User: The target is the SMC-Scp complex subunit ScpB from the Patescibacteria group: MTLDAQLEAVLFAIGGSMTIRRLGEVLQRPASEIEAALLALEARLASGSGLQVTRHGNDVELVTHPDAAEWVRSVAKVEAQAEFSKASLETLSILAYRGPLTRPELEQIRGVQSAIILRNLMLRGVVEAREESRLGQPVYQVTMEFIKHLGLTGLEELPDFSSLHAHPTVEQVLDQLSSPAMPN

The starting minibinder is: RDEEIEKLFEEAYKEIMEALEERRRKGGNPIKRFAYILVYRLYYLLYFRSDDPEGLKKEFENFMKRFRKVRR

The two are predicted to dock like this:
Amino acid sequence: MTLDAQLEAVLFAIGGSMTIRRLGEVLQRPASEIEAALLALEARLASGSGLQVTRHGNDVELVTHPDAAEWVRSVAKVEAQAEFSKASLETLSILAYRGPLTRPELEQIRGVQSAIILRNLMLRGVVEAREESRLGQPVYQVTMEFIKHLGLTGLEELPDFSSLHAHPTVEQVLDQLSSPAMPN
Amino acid sequence: RDEEIEKLFEEAYKEIMEALEERRRKGGNPIKRFAYILVYRLYYLLYFRSDDPEGLKKEFENFMKRFRKVRR
């Protein structure tokens, strides 16, 4: 078995990233030979594979080719959907259609406290906090990873995005929070 | 009457899920299924937050009409 094929097998079996140094330890080869074999593997996969090698510094990973994203998502999408509660889906829908928002703004739309749900969604990698000095508190938005996982290039591809993004009901609710007329 | 409105949305949700499963079995794009769940959840929220719930109901019904016409 060629060294590039051995690399392919090891990277497939691990299912995550490995360093070039660690690959050399596992395969009992110098780093220079691992580098050469990675180039050979990359070239072979580029000529017609559903897989590719990605690199970040010395970290190497075998991943699906971006052109296969639709097929890969069809396999996994039910599991992702089953992982989200009704409250999480509600929060994700608000942030996807009207984010970024502060926690009080999200809470105004939802009508319930949301610190715990935001923390849980952030831990799951689907929501992120961003510093907003103008507002004096962080704003929350869906992550690019979440958008890519859905197979979208941007939020504008969501159903009814143009009509729902600035929906009068949502803006009316938010205006109550920032307007001079404070009920109570 | 909350039970009546909840039943309307529940039946619409079931219709969306059944139609999207049929498209998936025929090789349609499965990613839009999750996006349609998101838009459904937003319409549901807006209905109960709106001071014009009949207007929101009409908007949702129009969305359902467009959904039924969507191809691949």

Where do they meet?

Reply: The binder's second helix lies along a largely nonpolar target surface that includes Leu89, Tyr97, Phe146, Leu150, Pro159 and Leu164, while its third helix reaches the target's Asp160 and His167. The binder has 72 residues, so higher numbers always belong to the target. All structures and binding effects here come from prediction, not laboratory measurement.

User: How does Ala35 to Asp look for binding?

Reply: Poor; predicted binding deteriorates. Like alanine, aspartate rests against the target's Pro159, probably an unfavorable place to bury a charge. The binder's Arg41 also leaves Lys86 for a salt bridge with Glu90, but the mutation is dropped.

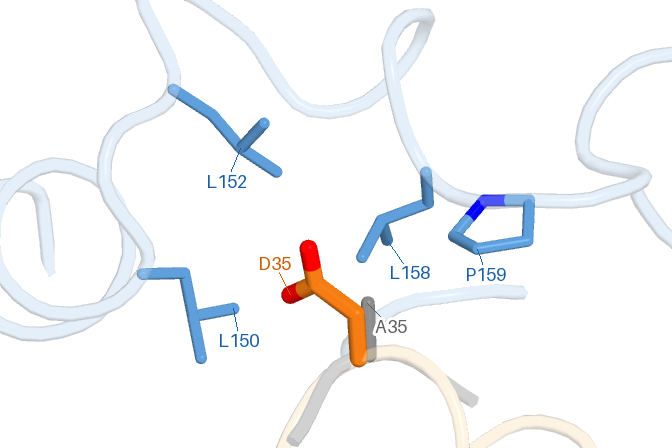
Ala35 to Asp near the target's Leu150, Leu158 and Pro159, with the old side chain gray, the new one orange and target residues blue. The close-ups each come from a single predicted structure, whose polar contacts are dashed; a bond that most other predictions lack is treated as absent in the text.

User: Give me a call on Val39 to Gln: keep, cut, or indifferent?

Reply: Cut; modelled binding worsens. Valine packs against Tyr97 and Pro159. Glutamine trades Tyr97 for Leu164 and hydrogen-bonds to Asp160, while the binder's Tyr43 loses its own bond there. The new bond seems merely to replace an existing one.

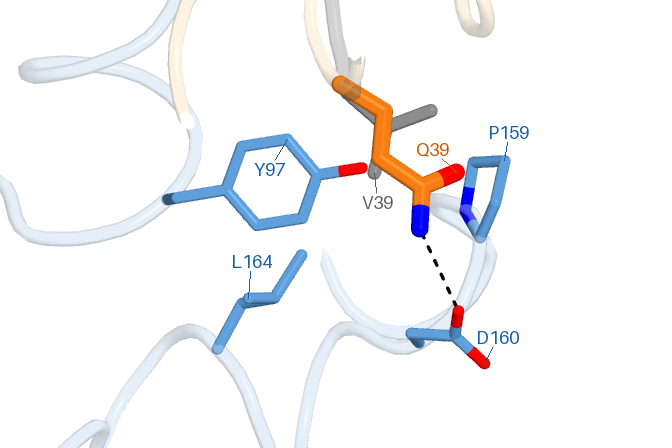
Val39 to Gln with the target's Tyr97, Pro159, Asp160 and Leu164.

User: Does combining Pro30 to Ser, Arg33 to Ser, Phe34 to Tyr and Arg49 to Tyr cost us any binding?

Reply: Yes, predicted binding falls sharply, and the mutant has no reliable placement. In the parent sequence, Phe34 nestles among Phe84, Leu89, Phe146 and Leu150, and Arg49 bonds to the target backbone. Disturbing either could matter, but their effects are inseparable here.

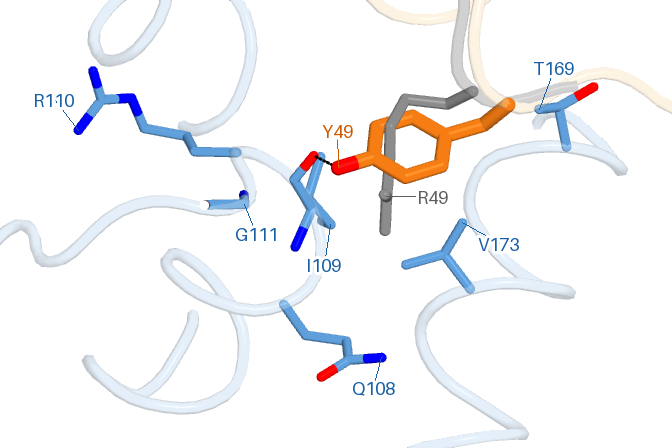
Arg49 to Tyr near the target's Gln108, Ile109 and Thr169.

User: Does Arg49 to Asn reduce the binder's hold?

Reply: Yes, the predicted hold is reduced. Arginine hydrogen-bonds to the backbone of Gln108 and Ile109. Asparagine only grazes Ile109 and Thr169, apparently too short to replace those bonds.

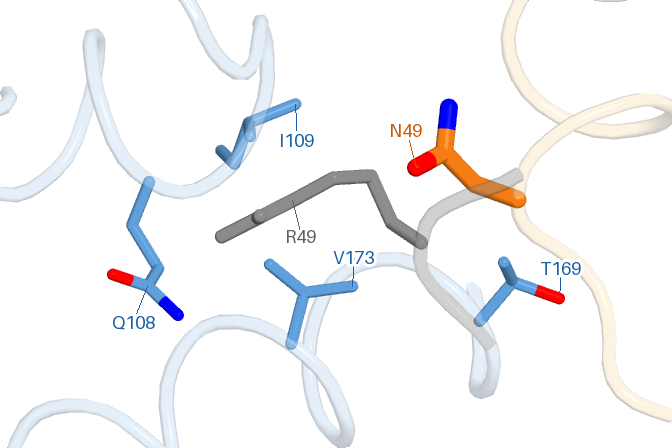
Arg49 to Asn with the target's Gln108, Ile109 and Thr169.

User: How does Arg49 to Met look?

Reply: Promising; computed binding improves. Methionine also gives up the backbone bonds, but packs against Ile109, Thr169 and Val173. A flexible, nonpolar chain seems to suit this patch. This mutant becomes the parent sequence.

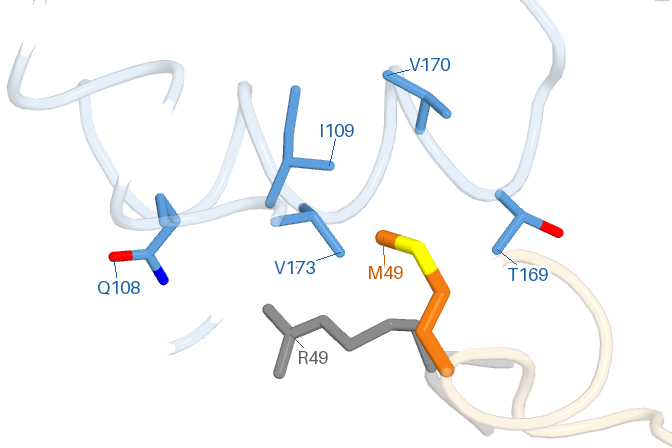
Arg49 to Met with the target's Ile109, Thr169 and Val173.

User: Keep or cut Lys32 to Tyr, Tyr36 to Met, Ile37 to Glu and Tyr43 to Glu?

Reply: Cut; predicted binding is far worse, with no dependable bound arrangement. Ile37 normally touches Leu89, and Tyr43 bonds to Asp160. Glutamates would put charge beside a nonpolar residue and an acidic one, plausibly contributing to the loss.

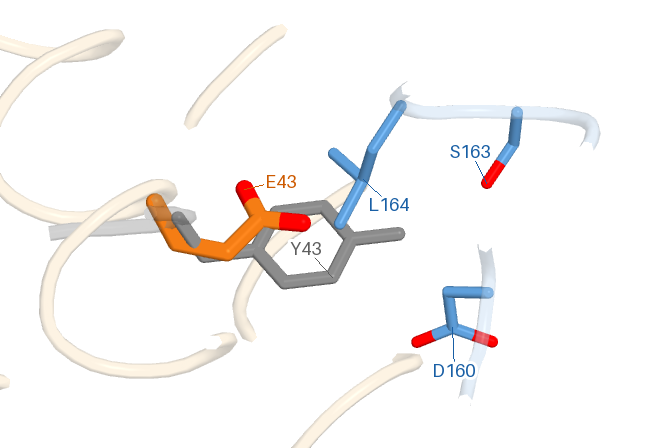
Tyr43 to Glu near the target's Asp160, Ser163 and Leu164.

User: Is there a cost to Phe34 to Tyr, Val39 to Leu, Leu45 to Arg and Arg66 to Gly?

Reply: Yes, a large predicted loss. Tyr34 and Leu39 add contacts, and Arg45 swaps Ile94 packing for backbone bonds to Ile109 and Arg110. Gly66, however, removes the salt bridge to Asp160 and may loosen its helix. The extra contacts evidently do not compensate.

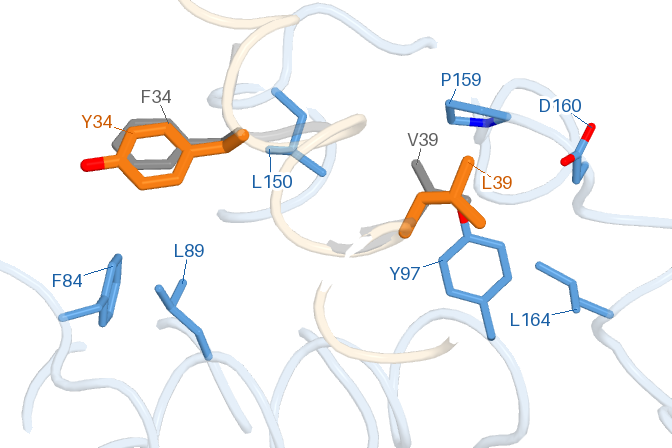
Phe34 to Tyr and Val39 to Leu with the target's Phe84, Leu89, Tyr97, Leu150 and Pro159.

User: Do Lys32 to Arg, Tyr36 to Gln, Leu46 to Ala and Glu59 to Asn weaken the hold?

Reply: Yes, the modelled hold is much weaker, and the binder's position becomes uncertain. The parent sequence has Tyr36 against Pro159, Leu46 against His167 and Thr169, and Glu59 bonded to His167. Shortening all three may strip away too much support.

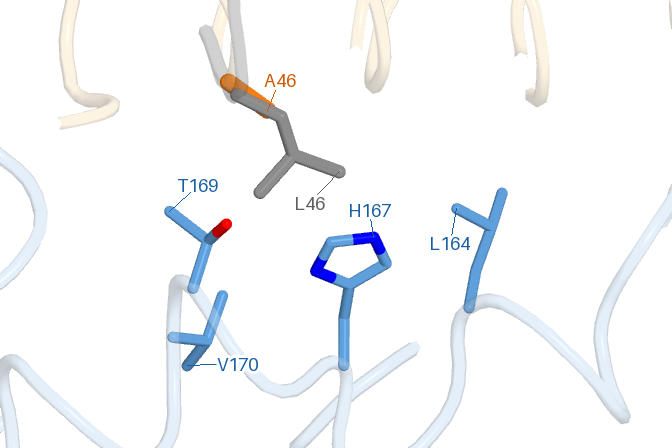
Leu46 to Ala, overlaid on the earlier design's pose, near the target's His167 and Thr169.

User: What is the outlook for Tyr36 to His, Leu38 to Glu, Leu46 to Phe and Glu59 to Gly?

Reply: Very poor; predicted binding deteriorates greatly, and no convincing pose emerges. Leu38 ordinarily sits against Leu92, Ser93 and Phe146, where a buried charge should be costly, though the other mutations may contribute.

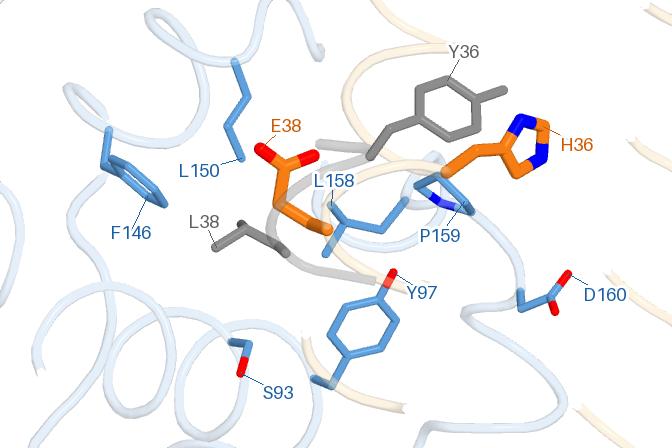
Leu38 to Glu and Tyr36 to His, overlaid on the earlier design's pose, near the target's Ser93, Phe146 and Pro159.

User: Your call on Tyr43 to Ile, Met49 to Ile and Leu56 to Gln?

Reply: Cut; computed binding worsens markedly. Ile43 cannot hydrogen-bond to Asp160, Ile49 keeps Thr169 but loses Ile109 and Val173, and Gln56 only brushes the His167 that leucine packs against. The interface thins at each position.

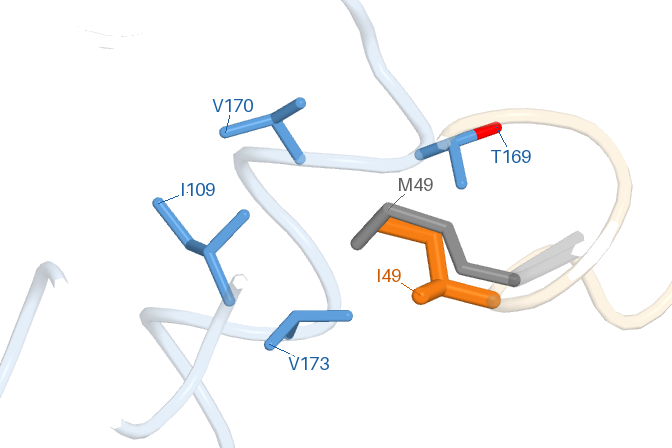
Met49 to Ile with the target's Ile109, Thr169 and Val173.

User: Do we lose binding with Val39 to Leu, Met49 to Phe and Asp51 to Ala?

Reply: Yes, heavily in the prediction, which cannot place this mutant with confidence. Asp51 hardly touches the target, so crowding from larger side chains at the packed positions 39 and 49 is one possible cause.

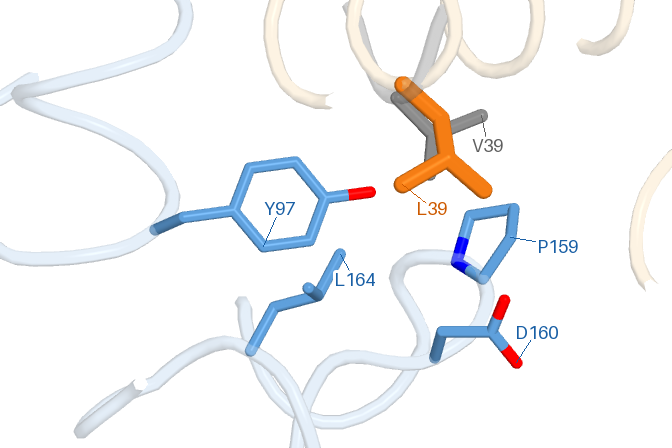
Val39 to Leu near the target's Tyr97, Pro159 and Leu164.

User: Is the hold reduced by Ile31 to Ala, Ala35 to Thr and Val39 to Ala?

Reply: No, the predicted hold becomes firmer. Threonine extends position 35 from Pro159 to Leu150, Leu152 and Leu158. Ala31 touches Leu150, where isoleucine has no steady contact in this parent sequence, while Ala39 makes lighter contact than valine and Leu38 loses Leu92. Redistributing bulk may seat the helix better, though no mutation earns sole credit. All three enter the parent sequence.

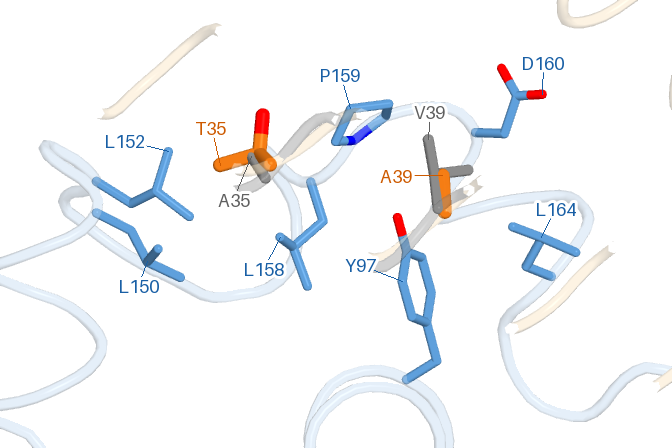
Ala35 to Thr and Val39 to Ala with the target's Tyr97, Leu150, Leu152, Leu158 and Pro159.

User: How do Tyr36 to Phe, Leu38 to Met, Leu45 to Thr and Phe63 to Gly look?

Reply: Poor; modelled binding drops steeply. Phe36 retains Pro159 and Met38 adds Leu92, but Thr45 exchanges Ile94 packing for a hydrogen bond to Glu90. Phe63 scarcely meets the target, so any harm from glycine might come through the binder's own fold.

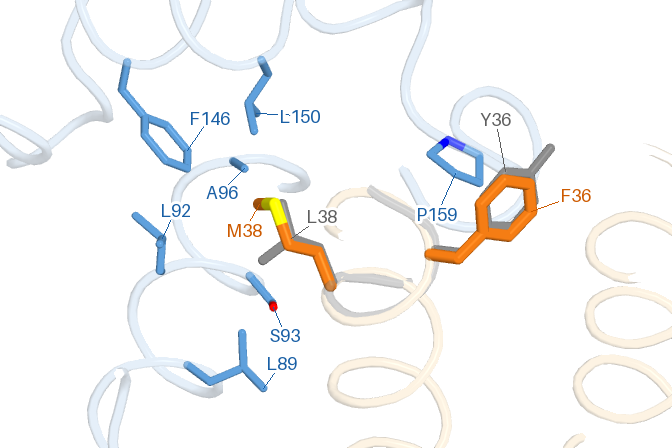
Leu38 to Met and Tyr36 to Phe with the target's Leu92, Ser93, Phe146 and Pro159.

User: Ala31 to Tyr, Tyr36 to Val and Glu59 to Tyr: keep or cut?

Reply: Cut; expected binding is far worse. Position 31 moves from Leu150 to His149, Val36 barely reaches Pro159, and both Glu59's hydrogen bond and Leu56's packing with His167 disappear. These losses seem to outweigh added packing at binder positions 34, 38 and 39.

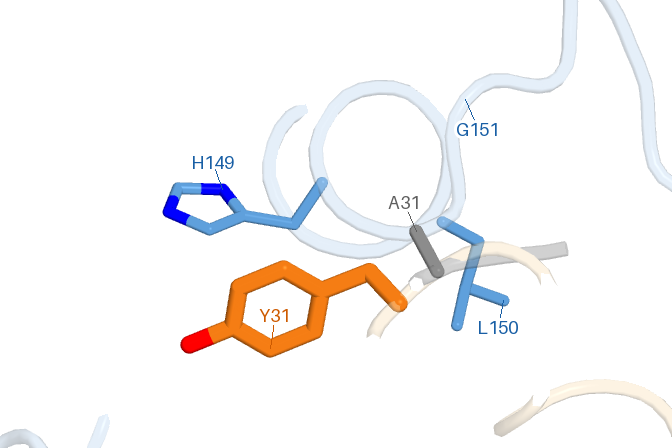
Ala31 to Tyr with the target's His149 and Leu150.

User: Do Ala31 to Leu, Leu38 to Tyr and Leu42 to Ile cost anything?

Reply: Yes, predicted binding declines. Leu31 keeps Leu150 and Ile42 adds Ser93 and Ile94. Tyr38 spreads onto Leu89, Leu92 and Leu150, while the binder's Phe34 loses Leu89 and Leu150, suggesting that the new ring displaces its neighbor.

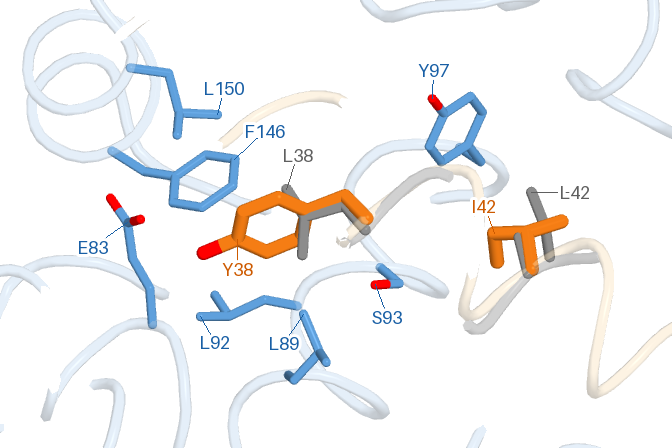
Leu38 to Tyr and Leu42 to Ile, with the old binder overlaid on the new pose, near the target's Leu89, Ser93, Tyr97 and Leu150.

User: Do Ile37 to Leu, Arg41 to Phe, Leu42 to Phe and Met49 to Leu loosen the hold?

Reply: No, the computed hold strengthens. Phe41 removes a positive charge beside the target's Lys86 and packs against Lys86, Leu89 and Glu90, while the binder's Tyr13 gains contact with Lys86. Phe42 adds Ile94 to Tyr97 and Leu164. Leu37 keeps Leu89, but Leu49 retains only Val173, and Leu56 and Glu59 lose His167. Less repulsion and fuller central packing plausibly outweigh those losses. The whole set joins the parent sequence.

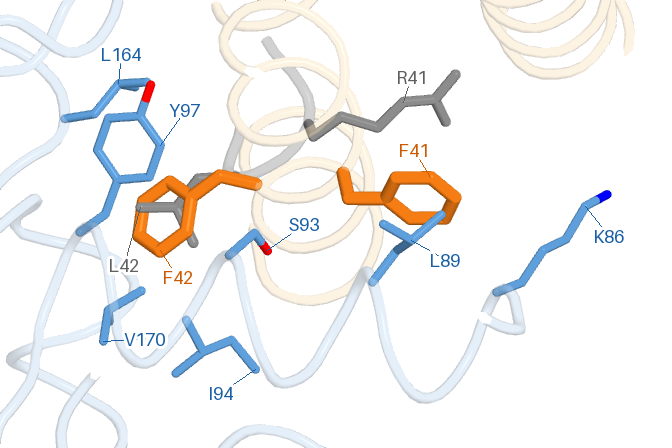
Leu42 to Phe and Arg41 to Phe with the target's Lys86, Leu89, Ile94, Tyr97 and Leu164.

User: How about Tyr13 to Asn, Ala39 to Val, Leu46 to Tyr and Leu49 to Met?

Reply: Poor; predicted binding deteriorates severely. Asn13 loses Lys86, but Val39 and Tyr46 keep their predecessors' partners, and Met49 regains Ile109. The contacts do not readily explain so large a drop.

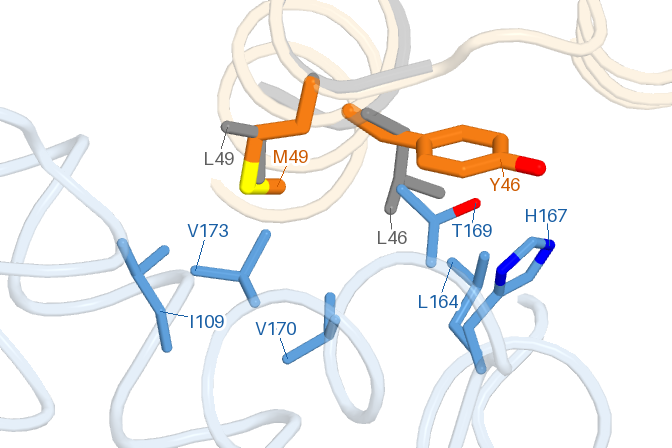
Leu49 to Met and Leu46 to Tyr with the target's Ile109, His167, Thr169 and Val173.

User: Which design comes out best?

Reply: The parent sequence carrying Ala31, Thr35, Leu37, Ala39, Phe41, Phe42 and Leu49, which has a confidently modelled interface and far better predicted binding than the start: RDEEIEKLFEEAYKEIMEALEERRRKGGNPAKRFTYLLAYFFYYLLYFLSDDPEGLKKEFENFMKRFRKVRR

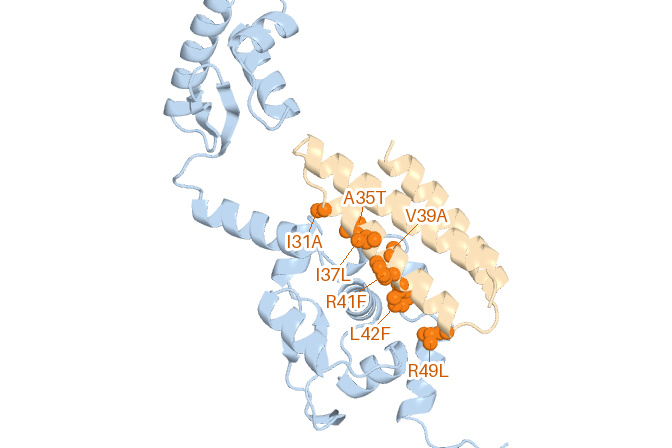
The final complex, with the target pale blue, the binder pale orange and side chains that differ from the start as orange spheres.

User: What does this target want from a binder?

Reply: The predictions favor a mostly nonpolar face on the second helix. Phe34 and Leu38 cover the patch around the target's Phe146, Leu37 and Phe41 meet Leu89, and Phe42 sits against Ile94, Tyr97 and Leu164. Leucines at 45 and 46 and methionine or leucine at 49 continue that face toward Ile109, Thr169 and Val173. Near Leu150 and Pro159, the favored combination is small residues at 31 and 39, threonine at 35 and tyrosine at 36. Tyr43 and Arg66 supply polar partners for the target's Asp160.

The predictions argue against aspartate at 35, glutamine at 39 and asparagine at 49. More tentatively, because those mutations come in groups, they discourage charge or a large ring at 38, positive charge beside Lys86, glycine in the third helix, and loss of the bonds to Asp160.